The target was a cold-shock protein from Chitinophaga.

Target sequence: MRHAAPVSERYNGTIKWFNIIKGYGFITRDVDGLDLFVHFSDFDGLAGLFTHEGQRVSFEAEMGPKGLQARNVRRL

Starting antibody Fv, numbered sequentially along each chain: VH: EVQLVESGPALVKPTQTLTLTCSFSGFSVSTKKGVISWIRQPPGKALEWLALISLDDTETYITYSSSLKTRLTISKDTSKSQVVLTMTNMDPVDTATYYCARSILKTMPRNFHFDLWGRGTLVTVSS VL: QPVLTQPPSASGTPGQRVTISCSGSSSNFEDADISWYQQVPGTAPKLLIYGNNKRPSGVPDRFSGSKSATSASLAISGLQSEDEADYYCAALDVSVGLQMVFGGGTKLTVL

The two are predicted to dock like this:
């Protein structure tokens, strides 16, 4: 298992689920299978408006108030 | 000054393709959370949303009204600050004032709204 | 069947308070924000309320909005003759795909 990366390192993962109206969901990260919280505002541009379960994404990870959170999320 | 201006033909014959242009100024075409929509209103009737396109050049997002999607195409030309709508196979029931409108989605998709509207352009479909 | 339902008309006299309803029939309505638009005859719509209850700059505070799980309301206090217009509610909908939906509109007459 790889060690946790610095905040600026990017990971790949898959949208587990995303609720467009509520504006949040979760990403399952490839390297460790952990779930990361993602908010609409953490997507680059408007990607979260058009995101669905199974969408491949890249992102940065950081520790947020409620645990591990994705930042600067982009669709692959 | 922030503006949207619709342009296109005032008269279209049945079966022809309508092309409308929304020209905008006073805000950046590279706004990552900016969206332009087309909305129409037949005389004396309600507003009907048609389509949207994102303004960001990194990735373009487009959505059409489910009932009209086979007739609609929306595109943008960022070098001209324009959004273009085409609608095929026009019919007299498509007579309406056509508006373009802007949305900026900052934090929540549910807060989608139109903060800026063009003046509209009337399109009459008649033999 | 419309996703957003408004009464077709409303009326009041100057100085009164008038409310215009907008009801939704989908589960997405409960979580959606409602915006309201004023359209003076012969003009383009103008944003009046966004985020259920927020006024953009330049809209008088006599215009207010509220929302419950199944209904939204636009209230106009101190009714003035220039408030005679059509009023539309709108919301984002995802039930049949991502789209914006408008209510059918309410014609407000100032008597």
């Amino acid at each position: 298992m790889r060690h946790a990366a610095p905040v600026s390192e990017r990971y790949n993962g898959t949208i587990k689920w995303f609720n467009i109206i509520k504006g949040y969901g979760f990403i399952t990260r490839d390297v460790d299978g952990l779930d990361l919280f993602v908010h609409f505002s953490d997507f680059d541009g408007l990607a979260g408006l058009f995101t669905h379960e199974g969408q491949r994404v890249s992102f940065e990870a950081e520790m947020g108030p409620k645990g591990l959170q994705a930042r600067n999320v982009r669709r692959l | 000054e922030v503006q949207l201006v619709e342009s296109g033909p005032a008269l279209v014959k049945p079966t022809q393709t309508l092309t409308l242009t929304c020209s905008f100024s006073g805000f950046s075409v590279s706004t990552k959370k900016g969206v332009i929509s087309w909305i129409r209103q037949p005389p004396g009737k309600a507003l009907e949303w048609l389509a949207l396109i994102s303004l960001d050049d990194t990735e373009t997002y487009i959505t059409y009204s489910s009932s009209l999607k086979t007739r609609l195409t929306i595109s943008k030309d960022t070098s001209k600050s324009q959004v273009v709508l085409t609608m095929t196979n026009m019919d007299p029931v498509d007579t309406a004032t056509y508006y373009c409108a802007r949305s900026i989605l900052k934090t929540m998709p549910r807060n989608f709204h139109f903060d800026l509207w063009g003046r509209g352009t009337l399109v009459t479909v008649s033999s | 069947q419309p996703v957003l339902t408004q009464p077709p008309s409303a009326s009041g006299t100057p100085g009164q308070r008038v409310t215009i309803s907008c009801s939704g029939s989908s589960s997405n309505f409960e979580d959606a924000d409602i915006s309201w638009y004023q359209q003076v005859p012969g003009t383009a719509p103008k944003l009046l309320i966004y985020g259920n209850n927020k006024r953009p700059s330049g809209v008088p505070d006599r215009f207010s909005g509220s929302k419950s799980a199944t209904s939204a309301s636009l209230a106009i206090s101190g009714l003035q003759s220039e408030d005679e217009a059509d009023y539309y509610c709108a919301a984002l909908d995802v039930s049949v795909g991502l789209q914006m939906v408008f209510g059918g509109g309410t014609k407000l007459t100032v008597l």

All structures and binding effects described here were computed, and none was measured.

## Variant 1: heavy position 107

The starting design served as the first template. Heavy Thr107Asp replaced a CDR-H3 residue that only grazed target His39, Phe40 and Ser41. The swap was predicted to be tolerated. Aspartate stayed equally peripheral, which probably made its charge easy to accommodate.

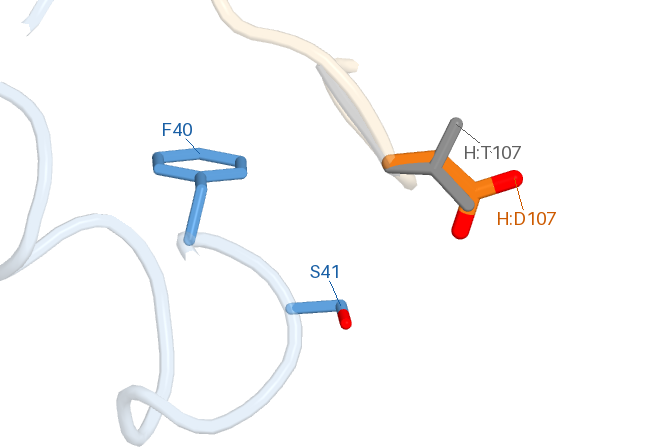
Heavy Thr107Asp beside target Phe40 and Ser41, with the old side chain gray, the new one orange and target residues blue. Only one of the repeated predictions is pictured each time, with dashes for its possible hydrogen bonds; only those that persist from model to model count as bonds in the text.

## Variant 2: CDR-H1, CDR-H2 and CDR-L3

Heavy Gly34Ala+Tyr61Val was combined with light Val94Tyr+Leu98Pro. Gly34 had brushed target Leu46, while Tyr61 lay against Leu46, Ala47, Phe50 and Arg75. Light Val94 had touched target Ile20 and Ile21, and Leu98 had met Leu49 and Phe50.

Computed binding went down. Heavy Val61 reached target Leu49 but gave up Ala47 and Arg75, and light Pro98 kept only Phe50. Thinner coverage may have contributed, although no swap could be blamed individually.

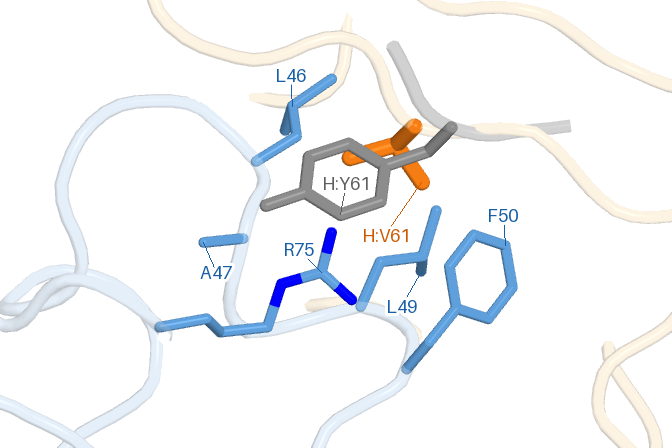
Heavy Tyr61Val with target Leu46, Ala47, Leu49, Phe50 and Arg75.

## Variant 3: CDR-H2, CDR-H3 and CDR-L1

Heavy Ser54Ala+Thr58Asn+Pro109Phe came with light Asp31Gln. Ser54 and Thr58 had skimmed target Leu46 and Asp44, respectively, and light Asp31 had rested against Lys22. Heavy Pro109 had nestled among target Ile20, Gly23, Phe40 and Leu49.

The predicted effect was strongly negative, and the complex could not be modelled reliably. Proline is compact and stiffens its loop, so phenylalanine may have crowded the site or altered CDR-H3.

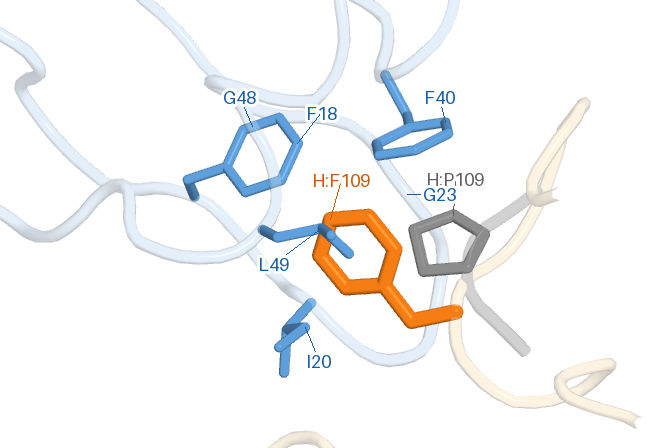
Heavy Pro109Phe with target Phe18, Ile20, Gly23, Phe40, Gly48 and Leu49.

## Variant 4: heavy positions 54, 59 and 105

In heavy Ser54Ala+Glu59Phe+Leu105Asn, the first two positions had made marginal contact with target Leu46 and Arg75, respectively. Leu105 had sat against target Phe40, Leu46 and Leu49.

The combination was predicted to be damaging. Heavy Ala54 and Phe59 both reached target Phe50, but heavy Tyr61 lost most of its partners and Asn105 only grazed Phe40 and Leu46. A polar amide plausibly suited this hydrophobic patch less well than leucine.

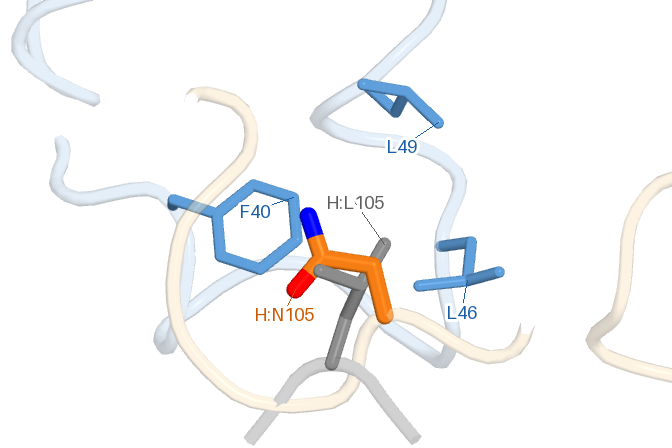
Heavy Leu105Asn with target Phe40, Leu46 and Leu49.

## Variant 5: heavy 33 and 108, light 100

Heavy Lys33Arg+Met108Pro was paired with light Met100Leu. Lys33 had leaned on target Leu46, and Met108 had brushed Ile21, Lys22, His39 and Phe40. Light Met100 had no lasting contact.

Computed binding fell. Heavy Arg33 added contact with target Phe40, while heavy Pro108 withdrew from His39 and Phe40, and Pro109 lost Leu49. A second proline may have constrained CDR-H3 unfavorably, but the contacts did not settle the cause.

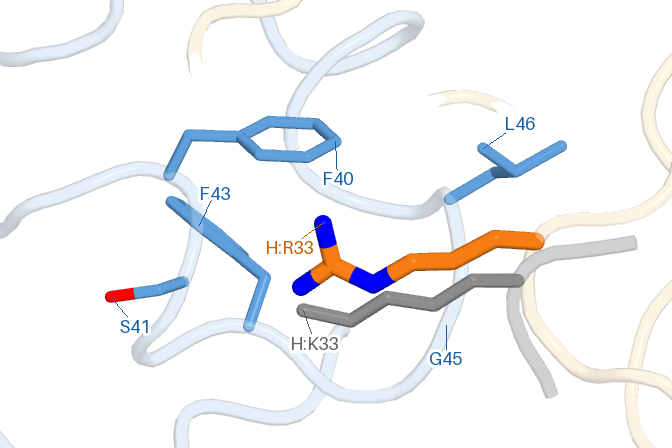
Heavy Lys33Arg with target Phe40, Ser41, Phe43, Gly45 and Leu46.

## Variant 6: heavy 35, 59 and 110, light 31

Heavy Val35Thr+Glu59Asp+Arg110Ser accompanied light Asp31Glu. Val35 and Glu59 had been at the fringes of target Leu46 and Arg75, respectively. Heavy Arg110 had touched target Ile21, and light Asp31 had touched Lys22.

Predicted binding was essentially unchanged. Heavy Ser110 loosened its contact with target Ile21, while light Glu31 extended to it. These positions seemed permissive, though losses and gains could have cancelled.

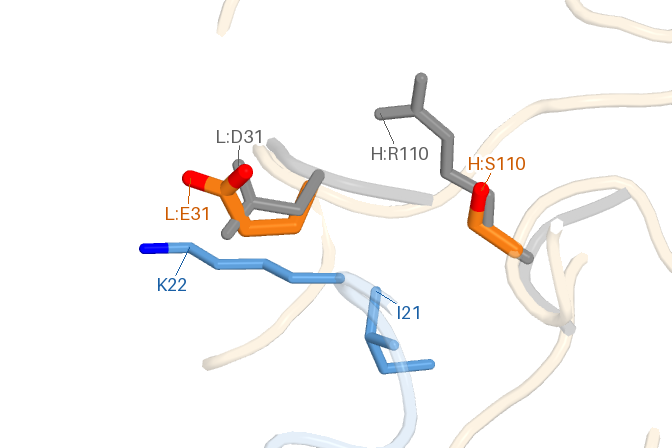
Light Asp31Glu and heavy Arg110Ser with target Ile21 and Lys22.

## Variant 7: light position 98

Light Leu98Val shortened a CDR-L3 side chain that had contacted target Leu49 and Phe50 in their helix. The predicted effect was neutral. Valine retained only Leu49, suggesting that a smaller aliphatic group sufficed.

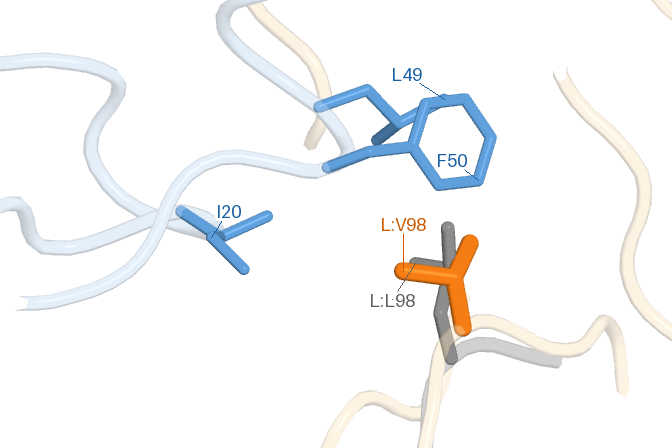
Light Leu98Val with target Ile20, Leu49 and Phe50.

## Variant 8: heavy position 33

Heavy Lys33Leu removed the charge from the CDR-H1 residue beside target Leu46. This swap was predicted to be tolerated. Leucine touched target Gly45 and Leu46, and light Asp31 formed a salt bridge with target Lys22. Lysine had apparently offered little that a hydrocarbon could not replace.

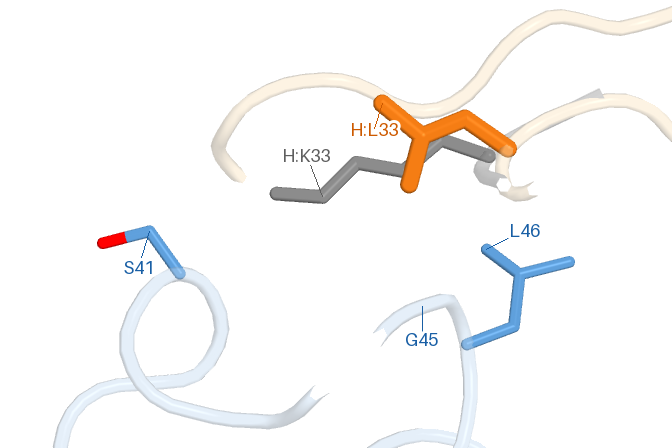
Heavy Lys33Leu with target Ser41, Gly45 and Leu46.

## Variant 9: earlier swaps recombined

Heavy Lys33Arg+Thr107Asp+Arg110Ser was joined to light Leu98Val. In the template, Lys33 met target Leu46, Thr107 skimmed His39 through Ser41, and Arg110 touched Ile21. Light Leu98 met target Leu49 and Phe50.

Computed binding went up, and this variant became the template. Heavy Arg33 hydrogen-bonded to the backbone of target Phe40, Phe43 and Gly45, while the other swapped positions kept their partners. Arginine's guanidinium group can donate to several carbonyls at once, offering a likely explanation. However, those bonds were absent from variant 5, which also carried Arg33, so any benefit seemed to depend on its neighbors.

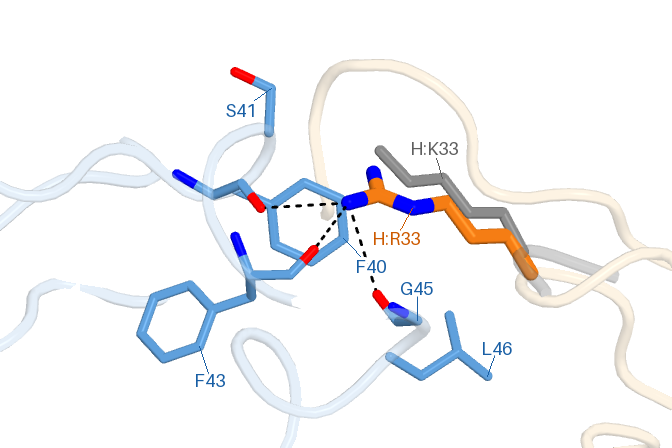
Heavy Lys33Arg with target Phe40, Ser41, Phe43, Gly45 and Leu46.

## Variant 10: light position 31

Light Asp31Glu, now tried alone, lengthened the acidic CDR-L1 residue next to target Lys22. Computed binding held steady. Glutamate again reached target Ile21 as well, but the extra contact evidently added little.

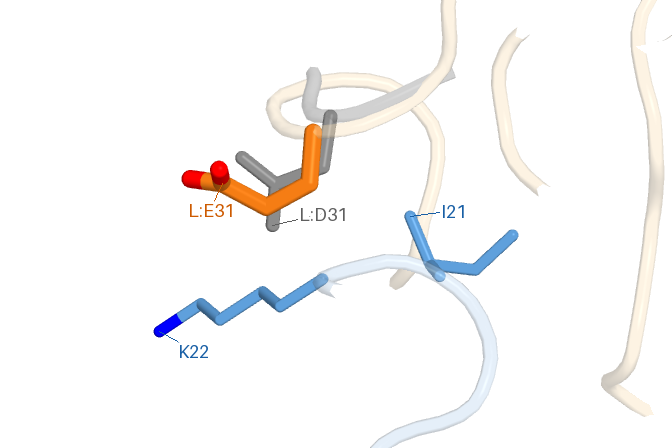
Light Asp31Glu with target Ile21 and Lys22.

## Variant 11: heavy position 61

Heavy Tyr61Asp removed the CDR-H2 ring that had spanned target Leu46, Ala47, Phe50 and Arg75. The swap was predicted to be advantageous and was carried into the template.

Aspartate formed a salt bridge with target Arg75 and still touched Phe50, which gained heavy Leu52 as a partner and lost heavy Thr63. Charge pairing probably outweighed the lost aromatic surface. Valine in variant 2 had also been smaller than tyrosine, but could offer no such pairing.

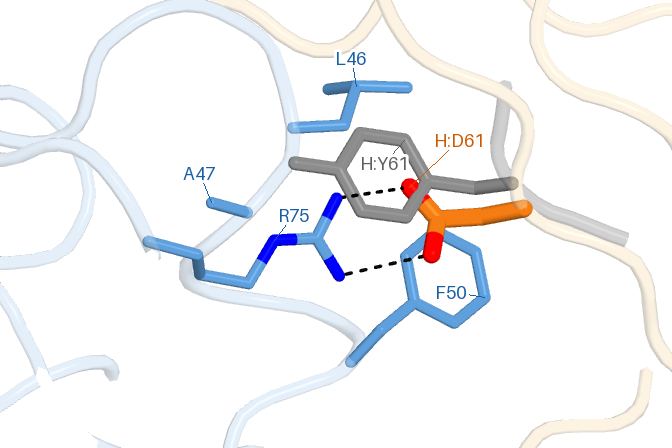
Heavy Tyr61Asp with target Leu46, Ala47, Phe50 and Arg75.

## Variant 12: CDR-H3 and CDR-L3

Heavy Met108Ile+Pro109Phe was combined with light Leu92Ile. Met108 had contacted target Lys22, Pro109 had fitted against Ile20, Gly23 and Phe40, and light Leu92 had touched Ile21.

Computed binding dropped sharply, leaving no dependable model of the complex. Heavy Pro109Phe, shared with variant 3, was the leading suspect, although it was never tested alone.

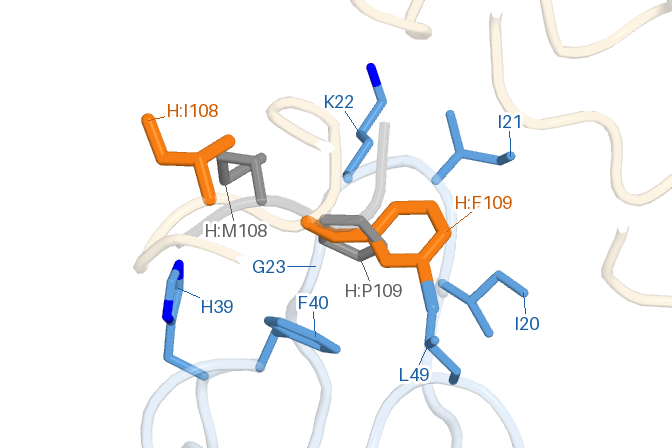
Heavy Pro109Phe and Met108Ile with target Ile20, Ile21, Lys22, Gly23, His39, Phe40 and Leu49.

## Variant 13: heavy 34, 107 and 109, light 31

Heavy Gly34Ser+Asp107Leu+Pro109Ile came with light Asp31Gly. Gly34 had grazed target Leu46, and Asp107 had skimmed His39 through Ser41. Pro109 had adjoined target Ile20, Gly23 and Phe40, and light Asp31 had met Lys22.

The set was predicted to be severely damaging. Heavy Ile109 touched target Ile20, Phe40 and Leu49 but not Gly23, and light Gly31 lost Lys22. Hydrophobicity alone seemed unable to replace proline's shape, though the other swaps may have shared the cost.

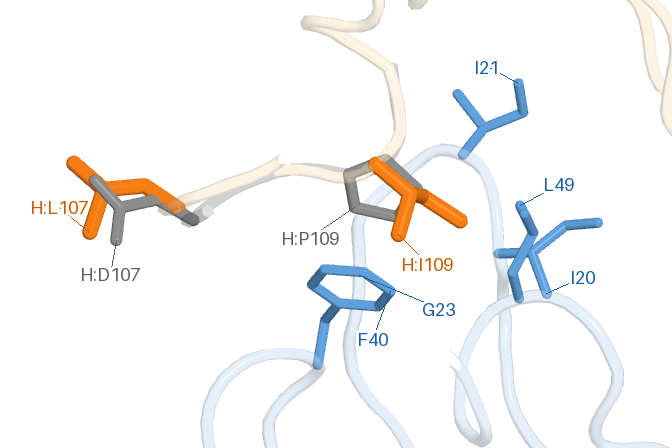
Heavy Pro109Ile and Asp107Leu with target Ile20, Ile21, Gly23, Phe40 and Leu49.

## Variant 14: heavy 35, light 32 and 99

Heavy Val35Leu accompanied light Ala32Val+Gln99Arg. Val35 had only just reached target Leu46, and light Ala32 had brushed Ile21. Light Gln99 made no persistent contact.

The predicted effect was positive, and the template took all three swaps. Heavy Leu35 settled against target Leu46 and Phe50, and light Val32 against Ile21, while light Arg99 stayed clear. Slightly larger aliphatic groups probably filled gaps, even though heavy Met108, Ser110 and Phe112 lost contacts. No swap's share was isolated.

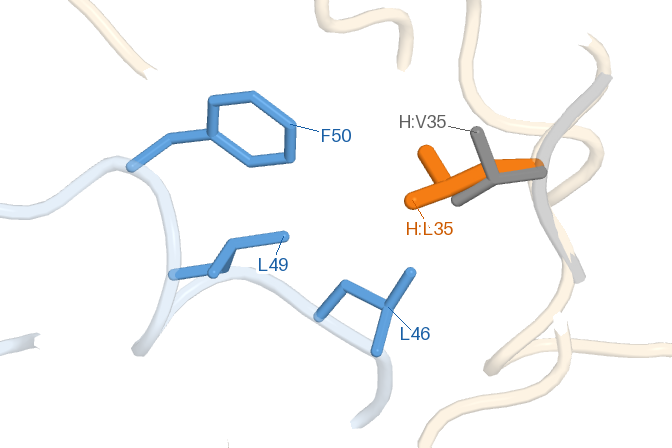
Heavy Val35Leu with target Leu46, Leu49 and Phe50.

## Variant 15: heavy 34, 35, 52 and 108

Heavy Gly34Ser+Leu35Tyr+Leu52Val+Met108Phe altered both leucines bordering target Phe50, with Leu35 also touching Leu46. Gly34 had skimmed target Leu46, and Met108 had grazed Lys22, His39 and Phe40.

Computed binding went down steeply, and the binder could not be placed with confidence. Tyrosine may have overfilled the space that leucine fitted, or the loop may have needed Gly34's flexibility.

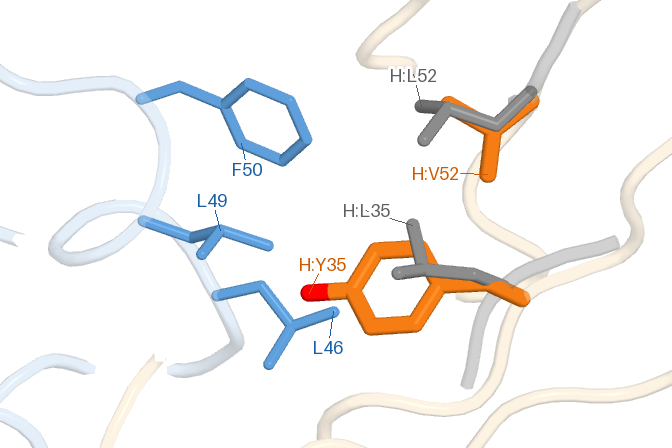
Heavy Leu35Tyr and Leu52Val, laid onto the template's pose, with target Leu46, Leu49 and Phe50.

## The resulting design

Variant 14 was the best overall, with a confidently modelled interface and far better predicted binding than the start. It carried heavy Lys33Arg+Val35Leu+Tyr61Asp+Thr107Asp+Arg110Ser and light Ala32Val+Leu98Val+Gln99Arg.

Final sequence: VH: EVQLVESGPALVKPTQTLTLTCSFSGFSVSTKRGLISWIRQPPGKALEWLALISLDDTETDITYSSSLKTRLTISKDTSKSQVVLTMTNMDPVDTATYYCARSILKDMPSNFHFDLWGRGTLVTVSS VL: QPVLTQPPSASGTPGQRVTISCSGSSSNFEDVDISWYQQVPGTAPKLLIYGNNKRPSGVPDRFSGSKSATSASLAISGLQSEDEADYYCAALDVSVGVRMVFGGGTKLTVL

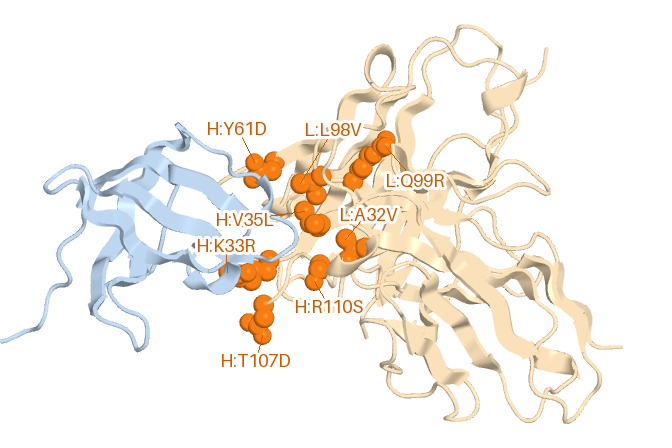
The final complex, with the target pale blue, the binder pale orange and side chains that differ from the start as orange spheres.

The predictions favored moderately sized aliphatic side chains over the target's hydrophobic surface. Heavy Leu35, Leu52 and Leu105 and light Val98 together covered target Phe40, Leu46, Leu49 and Phe50. Light Val32, Leu92 and Val94 gathered around target Ile21, and compact heavy Pro109 fitted against Ile20, Gly23 and Phe40.

Around this surface, they favored matched polar groups: arginine at heavy 33 for the target backbone, and aspartate at heavy 61 for target Arg75, the only gain traced to a single swap. Heavy Glu59 also paired with Arg75, and heavy Lys32, never varied, paired with target Asp44.

The changes to avoid, all inferred from combined swaps, were replacing heavy Pro109 or Gly34, making heavy 105 polar, and putting an aromatic ring at heavy 35.